Engineer: The target is a DUF2071 domain-containing protein from Paenibacillus: MKLSELNPHRPWPLPASPWIMSQVWRHVTFLHWAIEPSILAPFIPEDLILDTYQGKAWISYSCLNVYHAKLRFVPPVPGMLSFNQINIRTYVRSAEGKPGVYFLKIGATNRFVTFGCSTFMHLPFVHNNYQLTTAAPAAHQKFGAVHIACAFPEQEVLRCVVTPVSQPYPATAYPLTTWLTERYSMYTDAQHPFPLREQTTPGTSQILICEVTHHPWTLQDADITVESNSLLAPYGFDLSKAPSLVTYTKELKAYIWGFRNISL

The starting binder is a nanobody: QVQLQESGGGLVQPGGSLRLSCAASGFTFSEVSFSWVRQAPGEGREWVSSIKARGGRTYYADSVKGRFTIARDNVKNTLYLLMDSLKSDDTAVYYCARIPRTFYGGVSWGQGTQVTVSS

The two are predicted to dock like this:
Amino acid sequence: MKLSELNPHRPWPLPASPWIMSQVWRHVTFLHWAIEPSILAPFIPEDLILDTYQGKAWISYSCLNVYHAKLRFVPPVPGMLSFNQINIRTYVRSAEGKPGVYFLKIGATNRFVTFGCSTFMHLPFVHNNYQLTTAAPAAHQKFGAVHIACAFPEQEVLRCVVTPVSQPYPATAYPLTTWLTERYSMYTDAQHPFPLREQTTPGTSQILICEVTHHPWTLQDADITVESNSLLAPYGFDLSKAPSLVTYTKELKAYIWGFRNISL
Amino acid sequence: QVQLQESGGGLVQPGGSLRLSCAASGFTFSEVSFSWVRQAPGEGREWVSSIKARGGRTYYADSVKGRFTIARDNVKNTLYLLMDSLKSDDTAVYYCARIPRTFYGGVSWGQGTQVTVSS
Repeated sequence: MKLSELNPHRPWPLPASPWIMSQVWRHVTFLHWAIEPSILAPFIPEDLILDTYQGKAWISYSCLNVYHAKLRFVPPVPGMLSFNQINIRTYVRSAEGKPGVYFLKIGATNRFVTFGCSTFMHLPFVHNNYQLTTAAPAAHQKFGAVHIACAFPEQEVLRCVVTPVSQPYPATAYPLTTWLTERYSMYTDAQHPFPLREQTTPGTSQILICEVTHHPWTLQDADITVESNSLLAPYGFDLSKAPSLVTYTKELKAYIWGFRNISL
Repeated sequence: QVQLQESGGGLVQPGGSLRLSCAASGFTFSEVSFSWVRQAPGEGREWVSSIKARGGRTYYADSVKGRFTIARDNVKNTLYLLMDSLKSDDTAVYYCARIPRTFYGGVSWGQGTQVTVSS
């Protein structure tokens, strides 16, 4: 099977260039909140359009273990292969209408990954403490719980227990889960403290795009118990209410391209 | 060192007007978006209004639309909130907030200024 045939729901062709990295994402927990678009709009670069579903914008945490991160044509480097990552993201479109995700913040437990991604990929990576542990199913549970304990340096925390409760289903079974998870572009603002890849010329946008491809998401509905959630307090968001949707994915392999300028 | 200092709060009767100011320093003011956020006693923070960098596009919560106006003075490095037709429900501490553009920083907050609307 060609890589281009991996996901029939991908709405545009793969980049002509070769992919540069593969990752296996494990124990992926999505926490999603619907929010008024005007609250998020100030955080979105002018060259991107905040995307909405039924009149609402969405903020999501994606909490995962990155397993077996591998550069193409390079032997695996021990100690750099696996780490825990939490993404805080929202949903955007380019001027051409290409949907994707925009990362507000990314925490990772590996300092070399954090430095490399912030320096070479212009992603908003911050080193954090993130423990992800799994448990065997308790009595009367079909699936084991996932315990998430995450702390950023500025004392922003997430502590929760996520328990899958449904059989697996494809994200494409429902329009909302499709809209939230079947996204194949990652957008970032090239302006950060270490702009090693910045190329600013007259008329050139500073927004970078990274393409990704993978098999369609297989999701499970999940129950959540939140002990603490202050990750977005520095941004003035009140996410004290329960997430609008919580899902879990055991494993997904992804192929990742290099970043490029989306120039006008 | 980002610094934000609100002023202009006070006691006002219903139907009255106030102008809040937020003096800013320690960053390039014109390249940054701002918000006003308020907090009533015993409640969480409530977003009020935002103004984007450069183009100056403005956004308002439904509860204040048509009554409040956000503005910025890029020469004086000052953010404003012009509040007209004040109601008792507008009583809160008002904070100005610098919205980060880079992924290394969080929102920077001022100390807040009290607005009290009472008859």

What is the site like?

Analyst: It includes the target's helix S38 to F43, a loop bearing acidic E46 and D47, the strand Y102 to I106, and loop residues P234, Y235 and F237. Numbering is sequential along each chain, with no antibody scheme. Nothing here is measured; all structures and binding effects are computed. The starting nanobody has no reliable placement on the target.

Engineer: Would R101G in CDR3 make the nanobody bind any differently from the start?

Analyst: Yes, more weakly, by prediction. Neither version settles into a dependable pose, so contacts cannot explain why. The start remains the running best.

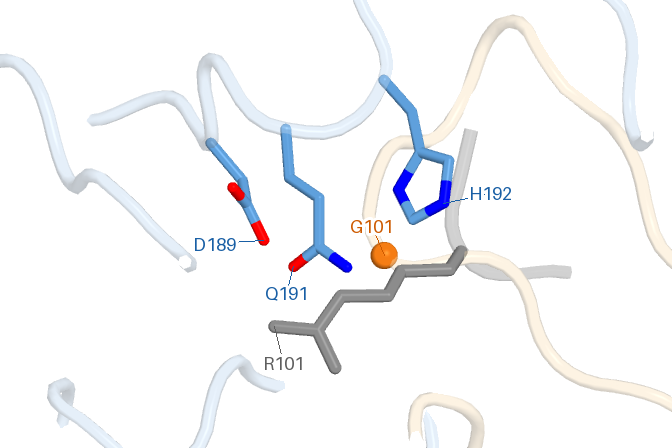
R101G near target D189, Q191 and H192, with the old side chain gray, the new one orange and target residues blue. Only one of the repeated predictions is pictured each time, with dashes for its possible hydrogen bonds; some don't hold up in repeat predictions, and the text doesn't count them.

Engineer: Compared with the running best, does G55S in CDR2 improve binding?

Analyst: Yes, predicted binding improves. A defined pose appears, with S55 hydrogen-bonding to target E46 through both backbone and side chain. Serine's hydroxyl suits a carboxylate and may help anchor the loop. G55S is carried forward.

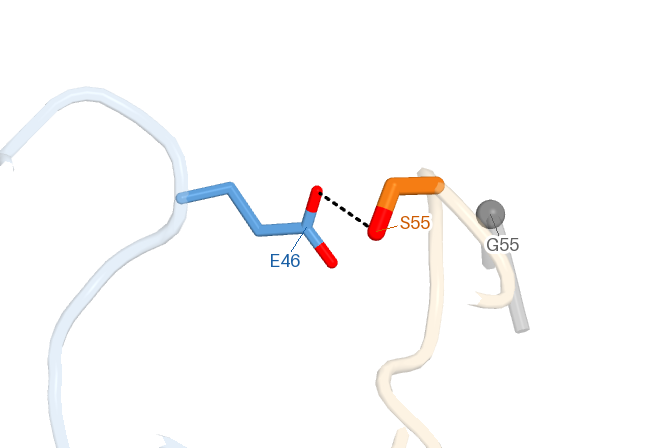
G55S beside target E46.

Engineer: Does the T102G mutant, in CDR3, bind more tightly than the running best?

Analyst: Yes, it is predicted to bind far more tightly. Threonine rests against target H192, whereas glycine makes backbone hydrogen bonds to target F43 and Y102. Binder P100 gains contact with target F43 and Y235, and binder R101 with target P45, though some contacts go, including binder R54's salt bridge to target D47. Removing the side chain probably lets the loop sit closer. T102G is kept.

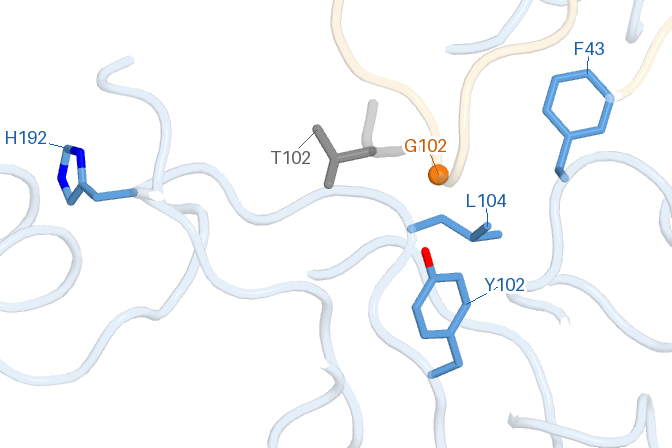
T102G with target F43, Y102, L104 and H192.

Engineer: True or false: with F103L+G106Y in CDR3, the nanobody no longer binds as well as the running best.

Analyst: True, modelled binding is far weaker. Binder F103 fills a largely hydrophobic pocket of target F43, I88, L104, K105, L232, Y235 and F237. The smaller leucine no longer reaches I88, L232 or F237. At binder position 106, tyrosine trades a backbone hydrogen bond to target Y235 for contact with that residue and E154. An underfilled pocket is plausible, but the substitutions come together, so neither can be blamed alone. Both are dropped.

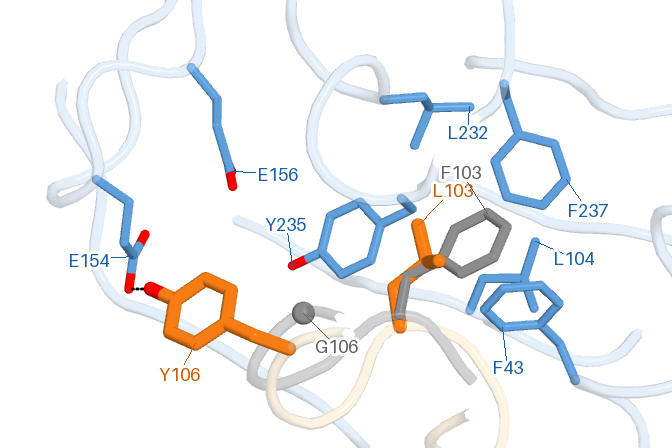
F103L+G106Y among target F43, L104, E154, L232, Y235 and F237.

Engineer: Would R101L leave binding any different from the running best?

Analyst: No, predicted binding is essentially the same. Leucine keeps arginine's contact with target P45 but gives up the salt bridge to target D189, suggesting that this charge pair adds little overall. R101 stays.

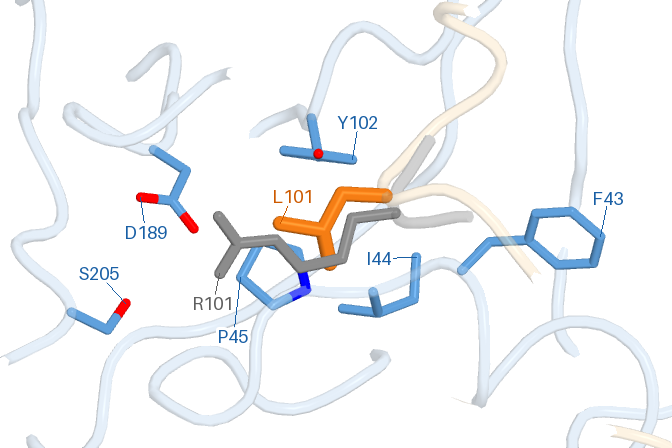
R101L with target F43, P45, Y102 and D189.

Engineer: Against the running best, is binding improved by V107Y in CDR3?

Analyst: No, computed binding declines sharply. Tyrosine, like valine, lies against target F43 and Y235, but the backbone hydrogen bond to target P234 disappears. Binder I99 also leaves target P42, and binder G102 loses its bond to target Y102. The ring may be too bulky to let CDR3 seat properly. The mutant is set aside.

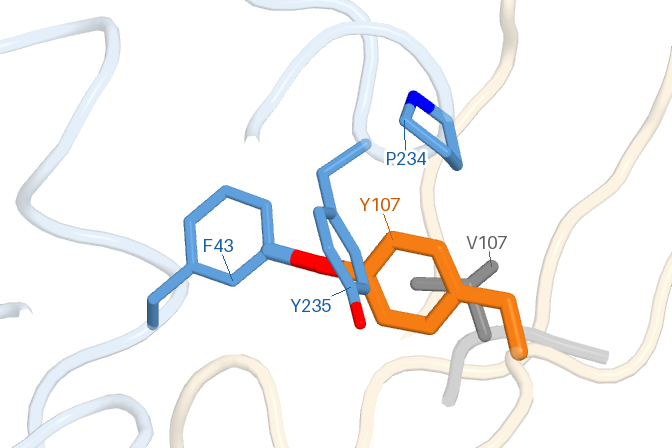
V107Y near target F43, P234 and Y235, with the old binder laid onto the new pose.

Engineer: Does G102V bind the target more tightly than the running best?

Analyst: No, it is expected to bind much more weakly. Glycine's hydrogen bonds to target F43 and Y102 vanish, the pose shifts, and valine meets target P124 and H192 instead. Threonine here also touches H192, so both branched side chains seem to prevent the close approach that glycine allows. G102 stays.

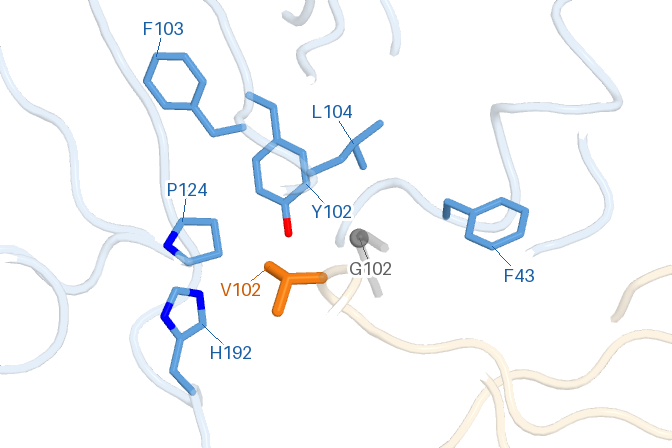
G102V with target F43, Y102, P124 and H192.

Engineer: True or false: Y59R in CDR2 binds less well than the running best.

Analyst: True, predicted binding is weaker. Tyrosine lies across S38 and A41 of the target helix, while arginine only grazes A41. Binder R54 also loses contacts with target E46. A flat ring probably covers these small residues better than a flexible, charged chain. Y59 is retained.

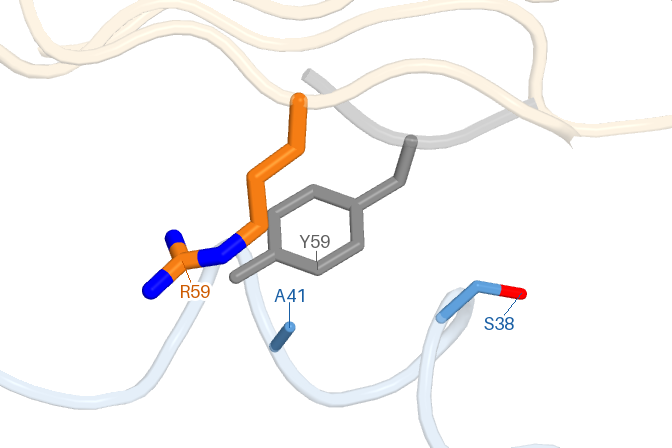
Y59R beside target S38 and A41.

Engineer: Would I99W in CDR3 change binding relative to the running best?

Analyst: Yes, it is predicted to weaken greatly. Isoleucine nestles against target P42 and F43, but the tryptophan mutant cannot be placed with any certainty. The large indole may crowd the helix, though there are no new contacts to confirm that. I99 stays.

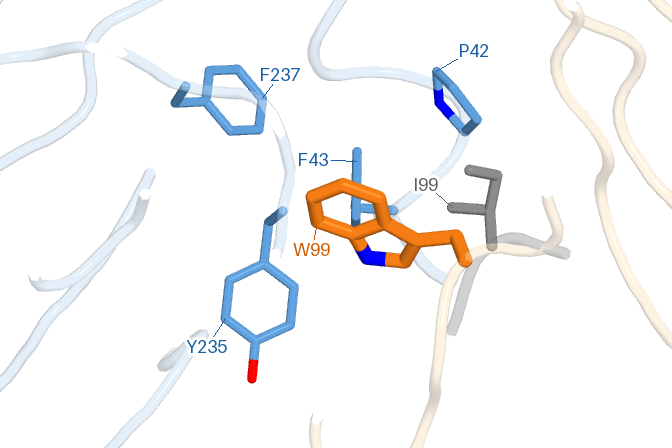
I99W laid onto the earlier design's pose, near target P42, F43, Y235 and F237.

Engineer: Does A53P in CDR2 improve on the running best?

Analyst: Yes, modelled binding improves. Alanine's backbone hydrogen bond to target E46 gives way to contact between the proline and that residue. Binder S33 gains a hydrogen bond to the backbone of target P42, and binder R54 a salt bridge to target D47. Proline restricts the backbone and may hold CDR2 in a shape suited to the acidic loop. A53P is carried forward.

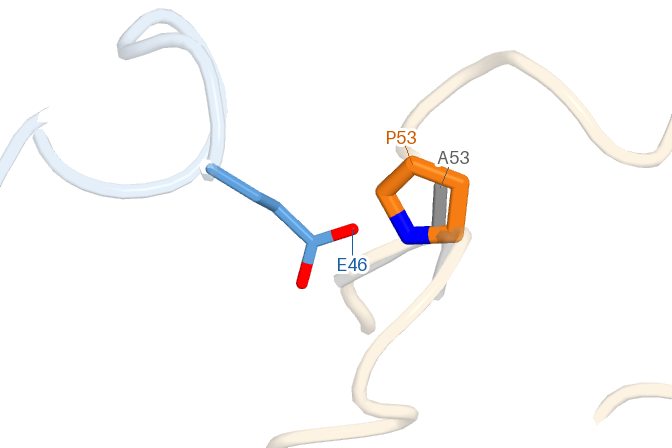
A53P beside target E46.

Engineer: Does the E31D mutant, in CDR1, bind more tightly than the running best?

Analyst: No, computed binding is essentially unchanged. Glutamate has no lasting contact with the target, and aspartate only brushes target T200. Shortening a side chain at the rim while keeping its charge appears to matter little. E31 stays.

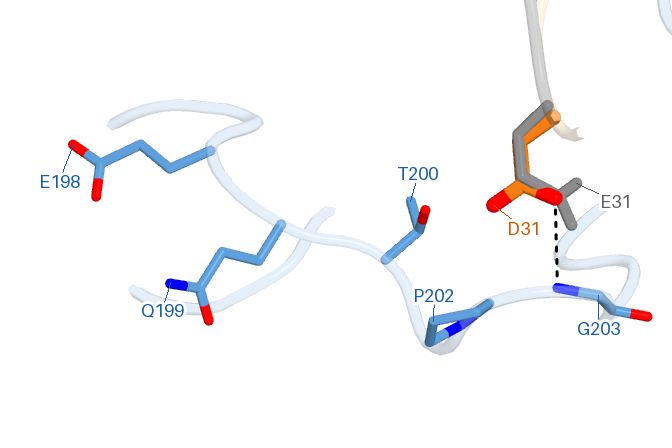
E31D near target E198, Q199, T200, P202 and G203.

Engineer: True or false: with F103E, the nanobody no longer binds as well as the running best.

Analyst: True, it binds far less well in the prediction. Glutamate keeps neither phenylalanine's pocket contacts nor its backbone hydrogen bonds to target L104 and Y235. The pose shifts, and binder G102 loses its bonds to target F43 and Y102. Burying a charge among hydrophobic residues is costly, which likely explains the retreat. Phenylalanine is retained.

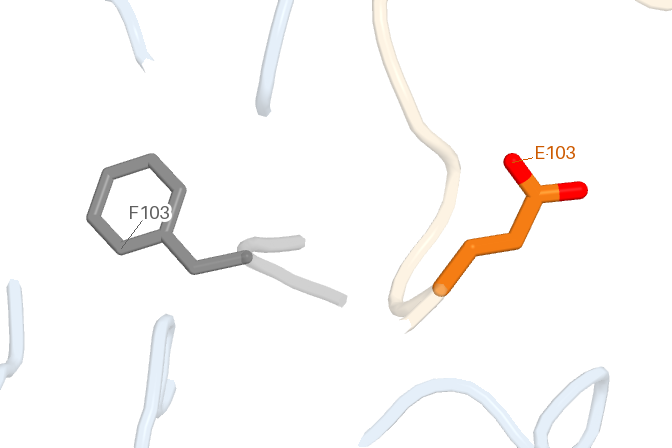
F103E with the old binder laid onto the new pose and no target residue close enough to draw.

Engineer: Would Y104R in CDR3 bind any differently from the running best?

Analyst: No, essentially no differently, by prediction. Tyrosine contacts target L104, K105, P124 and V126 and hydrogen-bonds to the target backbone. Arginine still touches P124, and forms hydrogen bonds to target H122, T188 and D189, plus a salt bridge to D189. These polar contacts seem to offset what is lost. Y104 stays.

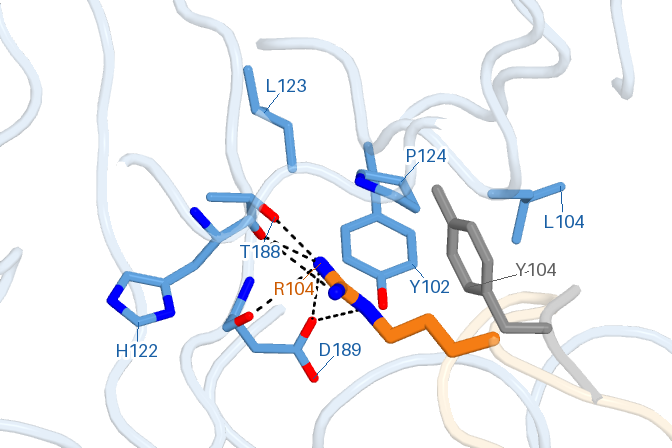
Y104R with target L104, H122, P124, T188 and D189.

Engineer: Compared with the running best, does G106R+V107I in CDR3 improve binding?

Analyst: Yes, predicted binding improves. Arginine leans on target P234, replacing glycine's backbone hydrogen bond to target Y235. Isoleucine keeps valine's contacts with target F43 and Y235 but loses the backbone bond to P234. Better nonpolar contact may outweigh the lost bonds, though neither substitution can be credited alone. V107Y lacks the same P234 bond, so its decline more likely reflects bulk. Both new substitutions are kept.

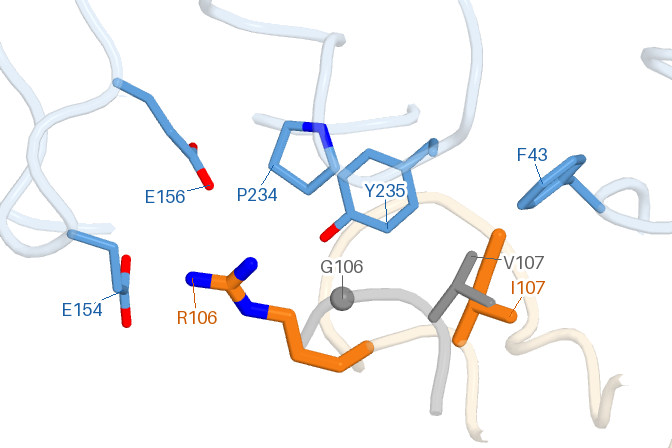
G106R+V107I with target F43, E154, E156, P234 and Y235.

Engineer: Does R101N bind more tightly than the running best?

Analyst: No, modelled binding is about the same. Asparagine keeps the contact with target P45, loses the one with target Q191, and replaces the salt bridge to target D189 with a hydrogen bond. As with leucine, the positive charge appears dispensable. R101 stays.

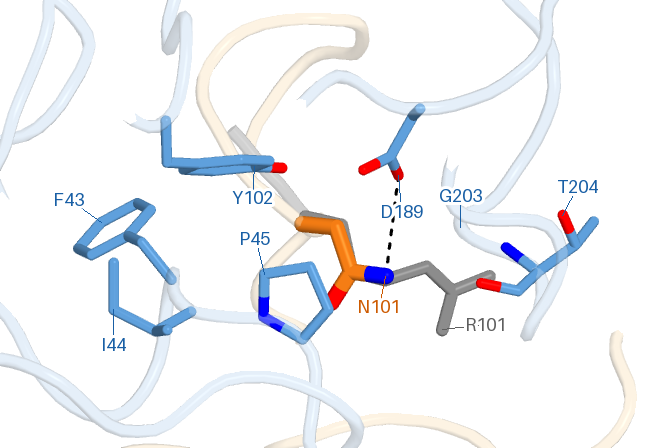
R101N with target F43, P45, Y102 and D189.

Engineer: Which design is best overall?

Analyst: The one carrying A53P+G55S+T102G+G106R+V107I, which has a confidently modelled interface and is predicted to bind far better than the start: QVQLQESGGGLVQPGGSLRLSCAASGFTFSEVSFSWVRQAPGEGREWVSSIKPRSGRTYYADSVKGRFTIARDNVKNTLYLLMDSLKSDDTAVYYCARIPRGFYGRISWGQGTQVTVSS

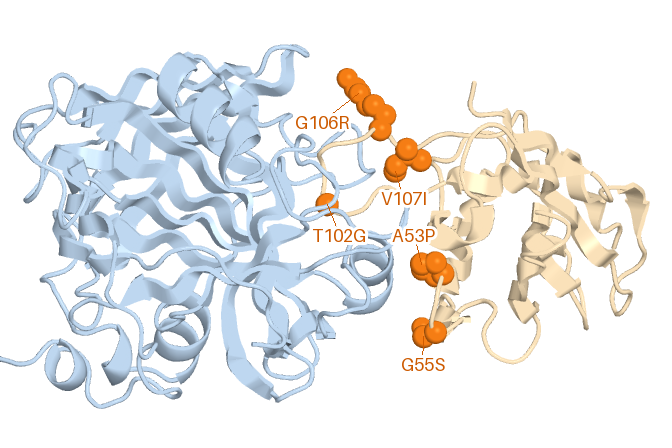
The final complex, with the target pale blue, the binder pale orange and side chains that differ from the start as orange spheres.

Engineer: What does this target want from a binder?

Analyst: The predictions favor a CDR3 seated closely around target F43 and Y235. On the binder, that means glycine at 102 for backbone contact, phenylalanine at 103 for the hydrophobic pocket, and medium-sized aliphatic side chains at 99 and 107, with I107 favored in combination with R106. In CDR2, they favor P53 and S55, with R54 facing the target's acidic E46 and D47, and Y59 covering the target helix.

Other binder positions allow some freedom: 31 accepts aspartate, 104 accepts arginine, and 101 accepts leucine or asparagine, although glycine there fares worse in the starting design. The predictions argue against branched side chains at 102, a negative charge at 103, the F103L+G106Y pair, large aromatic rings at 99 or 107, and arginine at 59.